The target is the Peptidase propeptide and YPEB domain-containing protein from Rhodanobacteraceae.

Target sequence: MRHSTLLLAASLGLVLASNAFASDRPDPGKLTTKCLDKAAKKFDVKNDYIQLQPLKANEDESGYSIAGVANAGIDGNKAFTCQFDKKGGFTNLVPDAK

Starting minibinder: QEFVTEEEVKELAKLSDDELREYFWKRFQAWAAEQAAEHGAEFAAGSEEMREGLQEYNAELKEAYRRIDEARKQ

Computed backbone of the complex, before any changes:
């Protein structure tokens, strides 16, 4: 093994907004900013230490999600998902299970 | 082979805590980008492979911090 890290396979969220959500969906920038704020408070870290994926529409049309990782320093890198309803209201920040 | 070499530990021990955190953060982001490029995948929450990789990466990171802390005392 050339690296000490395992291969990570993550399902590619689907990128491009291939559906009509773009015309009706909330402003991605506002949701991203809200997710950054919630994650920064949850993990007690600066925004610089949070990396978010693009906003994506949930498969079941329940709303939207933003996956991300927060740098908690010596405590490690913590994965999470911000959840939003159909109107773009923040509903939850869920830490990813171990 | 090694997450950080002995020579790297000596150099990293000269950095402030903020500089160390930024160094390892940039290194994590590069590692994640390599994984996505190699496997065509984003760093997505929830997959078993990502959970295992993060756990392993975090273990290496914790050991690196321990070695750096030790080197700072010298």
């Amino acid at each position: 093994m050339r690296h000490s890290t395992l291969l990570l396979a993550a399902s590619l969220g689907l990128v491009l907004a291939s559906n009509a959500f773009a015309s009706d969906r909330p402003d991605p920038g506002k949701l991203t900013t809200k997710c950054l704020d919630k994650a920064a408070k949850k993990f007690d870290v600066k925004n610089d230490y949070i990396q978010l994926q693009p906003l994506k529409a949930n498969e079941d049309e329940s709303g939207y999600s933003i996956a991300g990782v927060a740098n908690a320093g010596i405590d490690g890198n913590k994965a999470f998902t911000c959840q939003f309803d159909k109107k773009g209201g923040f509903t939850n920040l869920v830490p990813d299970a171990k | 082979q090694e997450f950080v070499t002995e020579e790297e530990v000596k150099e990293l021990a000269k950095l402030s805590d903020d500089e160390l955190r930024e160094y390892f953060w940039k290194r994590f982001q590069a590692w994640a980008a390599e994984q996505a490029a190699e496997h065509g995948a984003e760093f997505a929450a929830g997959s078993e492979e990502m959970r295992e990789g993060l756990q392993e990466y975090n273990a290496e990171l914790k050991e690196a911090y321990r070695r750096i802390d030790e080197a700072r005392k010298q």

All structures here, and the binding outcomes drawn from them, are computed rather than measured.

## R21T+L54W

Arg21, on binder helix 2, rests against target Tyr49 and Gly73 and hydrogen-bonds to the backbone of target Asn71. Leu54, on binder helix 3, contacts target Asn77 and Ala79. Relative to the starting baseline, the pair greatly weakens the predicted association.

The variant has no reliable placement on the target, so its contacts can't be read and neither mutation can be singled out. Both are dropped.

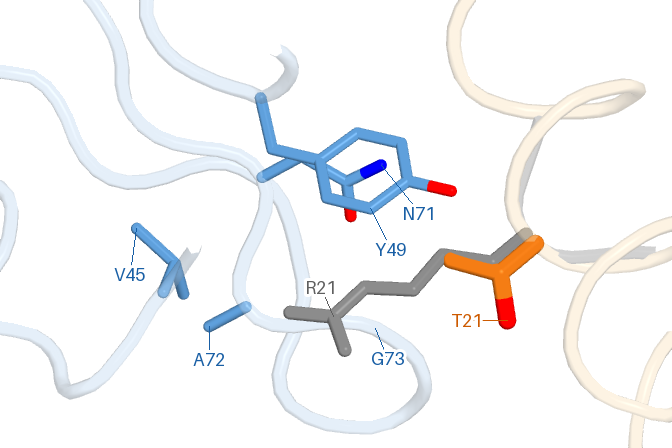
R21T overlaid on the baseline pose near target Tyr49, Asn71 and Gly73, with the old side chain gray, the new one orange and target residues blue. Here and below, any dashes link polar atoms that lie close in one sampled model; the text follows the consensus of the predictions, so the two can differ.

## R51L

Arg51, on binder helix 3, only grazes target Ala97 and Lys98. With leucine there, predicted affinity improves, and this variant becomes the baseline.

Leu51 lies against target Asp96, and the binder shifts on the target. Removing a positive charge near target Lys98 may help, though the shift makes a purely local explanation uncertain.

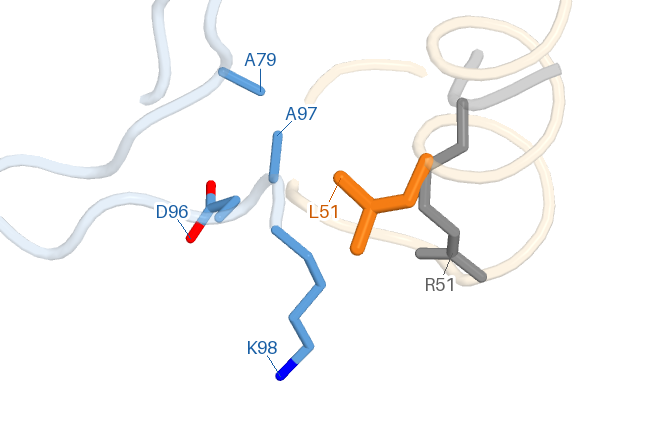
R51L beside target Ala79, Asp96, Ala97 and Lys98.

## D18S

Asp18, on binder helix 2, has only a glancing contact with target Tyr49. The serine variant is predicted to bind on par with the baseline and isn't kept.

Ser18 is just as peripheral, which probably explains the tolerance. Elsewhere, binder Asn58 gains packing against target Asn77, while binder Gln29 loses its hydrogen bond to target Gln51.

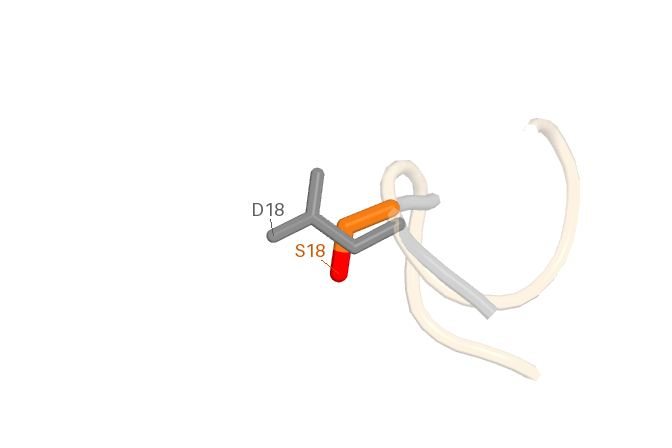
D18S, with no target residue close enough to draw.

## R21Q+I68V

Binder Arg21 contacts target Tyr49, Gly73 and the Asn71 backbone, whereas Ile68, on binder helix 3, has no consistent partner on the target. Together the mutations strengthen the modelled association, and both enter the baseline.

Gln21 fits against target Tyr49, Asn71 and Gly73, and its own backbone hydrogen-bonds to Asn71. Val68 stays off the interface. The shorter, neutral glutamine plausibly suits this patch better than arginine, but the credit belongs to the pair because neither mutation is tested alone.

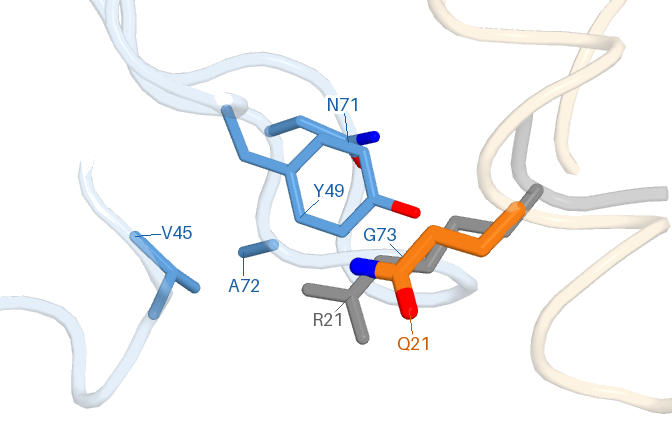
R21Q among target Tyr49, Asn71 and Gly73.

## L54Q+N58Y

Binder Leu54 covers target Asn77 and Ala79. One helical turn along, Asn58 touches target Gly76 and hydrogen-bonds to the backbone of target Asn77. This variant is predicted to bind far more loosely than the baseline and is discarded.

No dependable bound structure emerges. Making a nonpolar contact polar could be costly, as could replacing a small amide with a bulky ring, but the two effects can't be separated.

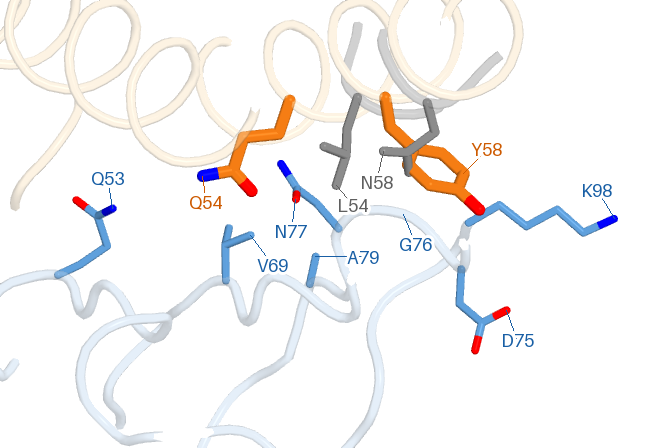
L54Q+N58Y near target Val69, Gly76, Asn77 and Ala79.

## F28H

Phe28, on binder helix 2, sits against the target's strand residues Val69 and Asn77. Histidine sharply weakens the predicted association, so phenylalanine stays.

His28 hydrogen-bonds to target Asn77 but gives up the Val69 contact, and binder Leu54 also comes away from Asn77. The likely lesson is that a new hydrogen bond doesn't repay the loss of nonpolar packing over the valine.

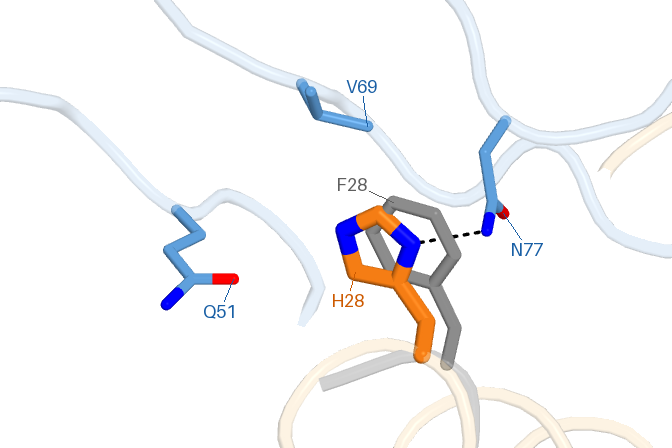
F28H with target Gln51, Val69 and Asn77.

## Q21H+E49A

Binder Gln21 occupies the patch formed by target Tyr49, Asn71 and Gly73, while Glu49, on binder helix 3, makes no lasting target contact. Predicted affinity falls far below the baseline, and neither mutation is kept.

His21 still touches the same patch and hydrogen-bonds to target Asn71, although binder Trp25 loses its packing against target Asn77. These modest changes don't readily explain so large a drop.

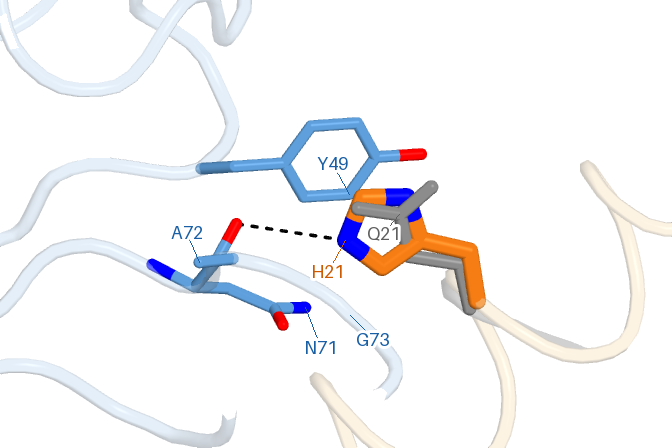
Q21H, from the double mutant, beside target Tyr49, Asn71 and Gly73.

## Q21H

Here binder Gln21, on that same patch, changes alone. The variant is again expected to bind much more loosely than the baseline, which stands.

Histidine is therefore enough to cause a large loss without E49A. This time it only brushes target Asn71 and Gly73, and binder Trp25 again loses target Asn77. A rigid ring may fit less easily than flexible glutamine and unsettle the tryptophan one turn away.

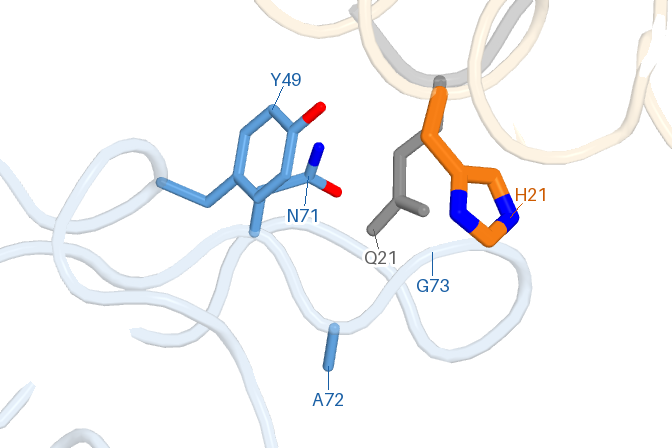
Q21H alone, with target Tyr49, Asn71, Ala72 and Gly73.

## M50F

Met50, on binder helix 3, just reaches target Val69. Phenylalanine strengthens the predicted association and joins the baseline.

Phe50 makes fuller contact with Val69, and binder loop residue Ala44 now meets target Gln53. The broad ring probably helps cover the nonpolar spot that binder Trp25 and Phe28 already share.

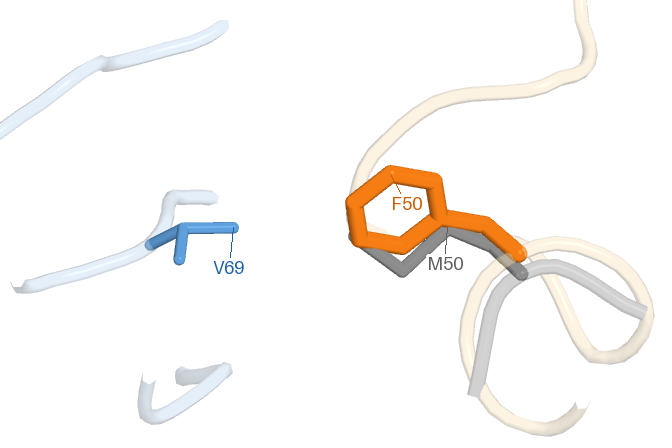
M50F next to target Val69.

## Q21Y+F28S

Binder Gln21 contacts target Tyr49, Asn71 and Gly73, and binder Phe28 covers target Val69 and Asn77. Computed affinity drops steeply against the baseline, so the pair is set aside.

Tyr21 keeps the same neighbours, while Ser28 offers only a hydrogen bond to target Asn77. Binder Trp25 loses target Ile50 and Val69, along with its hydrogen bond to the target Asp48 backbone. As with F28H, losing the phenyl ring is a plausible cause, though a ring at position 21 may contribute.

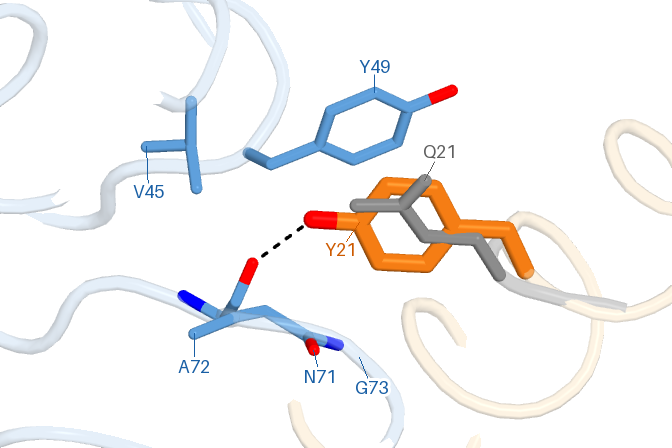
Q21Y near target Tyr49, Asn71 and Gly73, with the baseline binder overlaid on the variant's pose.

## N58S

Binder Asn58 leans on target Gly76 and hydrogen-bonds to the target Asn77 backbone. With serine, the binder is predicted to be looser than the baseline, so asparagine remains.

Ser58 scarcely reaches Asn77, and binder Phe50 loses its packing on target Val69. Serine is polar too, but it is probably too short to make the same backbone bond.

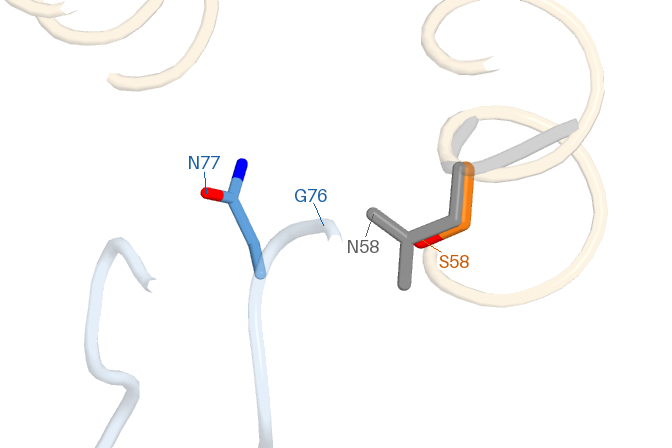
N58S beside target Gly76 and Asn77.

## Y65W

Tyr65, on binder helix 3, lies over target Gly73 and Ile74. Predicted affinity is about the same with tryptophan, and the baseline is unchanged.

Trp65 covers the same residues, suggesting that either aromatic ring serves. Binder Leu61 and Lys62 gain contacts with target Gly76 and Asp75 respectively, but Lys62 also approaches target Lys78, where repulsion may offset the gain.

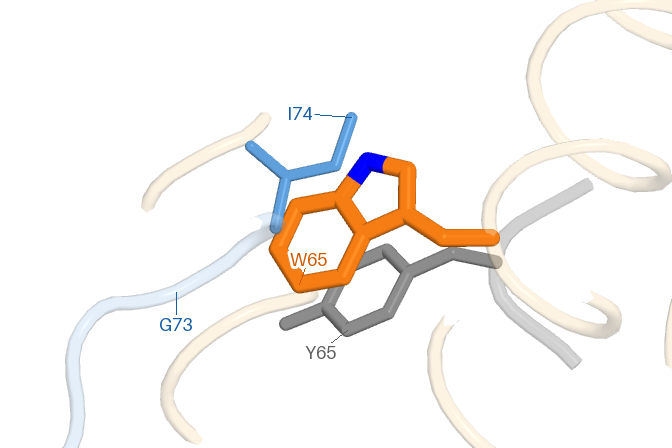
Y65W with target Gly73 and Ile74.

## L54F

Binder Leu54 touches target Asn77 and Ala79. Phenylalanine leaves the modelled association essentially unaltered and isn't adopted.

Phe54 keeps those contacts and adds target Val69 and Lys78, while binder Trp25 and Lys62 pick up target Ala70 and Gly76 respectively. However, binder Phe50 loses Val69, and Lys62 sits near the like charge of target Lys78. There seems to be room for a larger hydrophobic group, with gains and losses roughly cancelling.

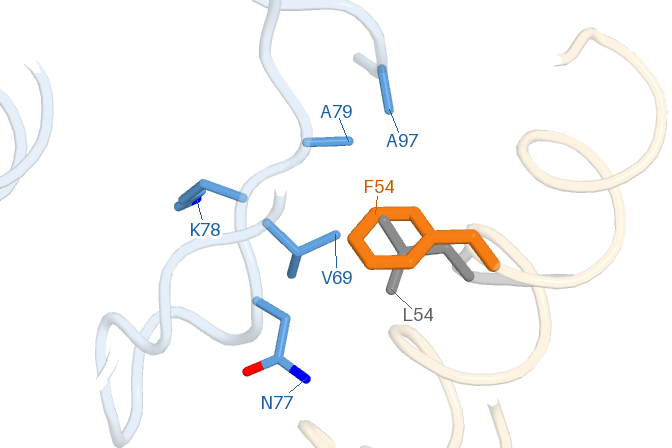
L54F among target Val69, Asn77, Lys78 and Ala79.

## Q55M

Gln55, on binder helix 3, rests against target Lys98. The methionine variant is expected to bind about as tightly as the baseline, so glutamine stays.

Met55 makes the same contact, which suggests that the amide isn't essential. Binder Glu22 loses its hydrogen bond to target Tyr49 with no evident net cost.

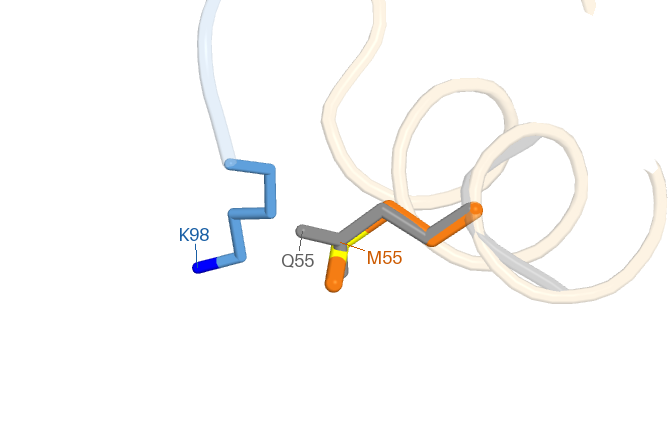
Q55M alongside target Lys98.

## Q29L

In the current baseline, Gln29 on binder helix 2 only skims target Gln51. Leucine makes no real difference to the predicted association and isn't carried forward.

Leu29 sits more snugly against Gln51, and binder Trp25 gains target Ala70. Extra nonpolar contact with a polar side chain may simply be worth little here.

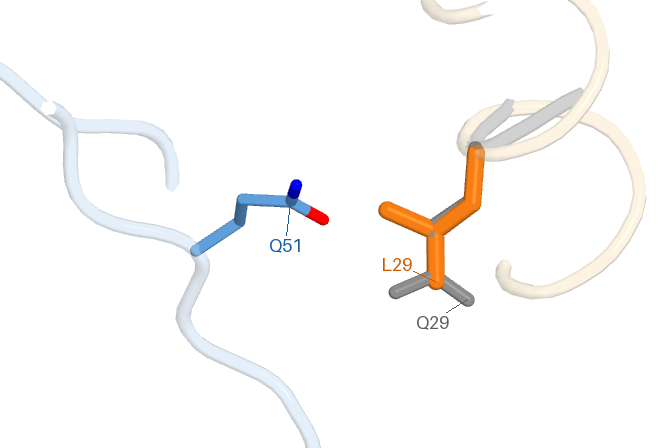
Q29L next to target Gln51.

## L54E+N58Q

Binder Leu54 contacts target Asn77 and Ala79, and binder Asn58 engages target Gly76 and the Asn77 backbone. Predicted affinity is greatly diminished versus the baseline, and both mutations are dropped.

Glu54 makes only faint contact with target Val69 and Ala79. Gln58 keeps the backbone hydrogen bond but rests on Asn77 instead of Gly76, and binder Trp25 loses Asn77. A charge where leucine or phenylalanine fits is a likely problem, although the longer amide at 58 may share the blame.

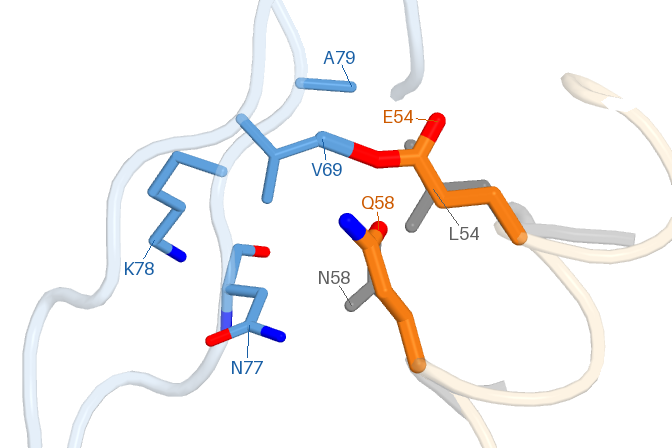
L54E+N58Q near target Val69, Asn77, Lys78 and Ala79, with the baseline binder overlaid on the variant's pose.

## The overall best and what the target wants

The top-ranked design carries R21Q+M50F+R51L+I68V. It has a confidently modelled interface and is predicted to bind far better than the start.

Final sequence: QEFVTEEEVKELAKLSDDELQEYFWKRFQAWAAEQAAEHGAEFAAGSEEFLEGLQEYNAELKEAYRRVDEARKQ

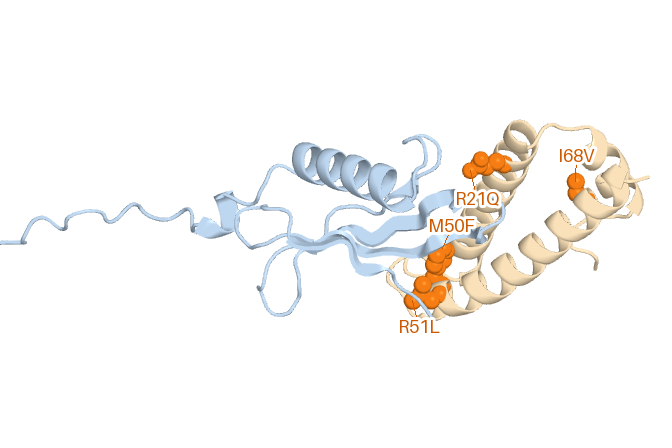
The final complex, with the target pale blue, the binder pale orange and the side chains that differ from the start as orange spheres.

The predictions favor an aromatic cluster over target Val69, made of binder Trp25, Phe28 and Phe50. Trp25 is never mutated, so its importance is inferred from its broad contacts, which extend from the target Asp48 backbone to Asn77. Beside this cluster, they favor leucine or phenylalanine at binder position 54 and an asparagine at 58 that reaches the target Asn77 backbone.

Toward the edges, the preferred binder residues are glutamine at 21 (introduced together with Val68) against target Tyr49, Asn71 and Gly73, and leucine rather than arginine at 51, near target Asp96 and Lys98. That lysine also forms a salt bridge with binder Glu48. Tyrosine and tryptophan serve about equally at binder position 65, and positions 18, 29 and 55 tolerate the substitutions tried.

The predictions argue against histidine at binder positions 21 or 28 and serine at 58. Polar or charged residues at 54 also look risky, though that evidence comes only from double mutants.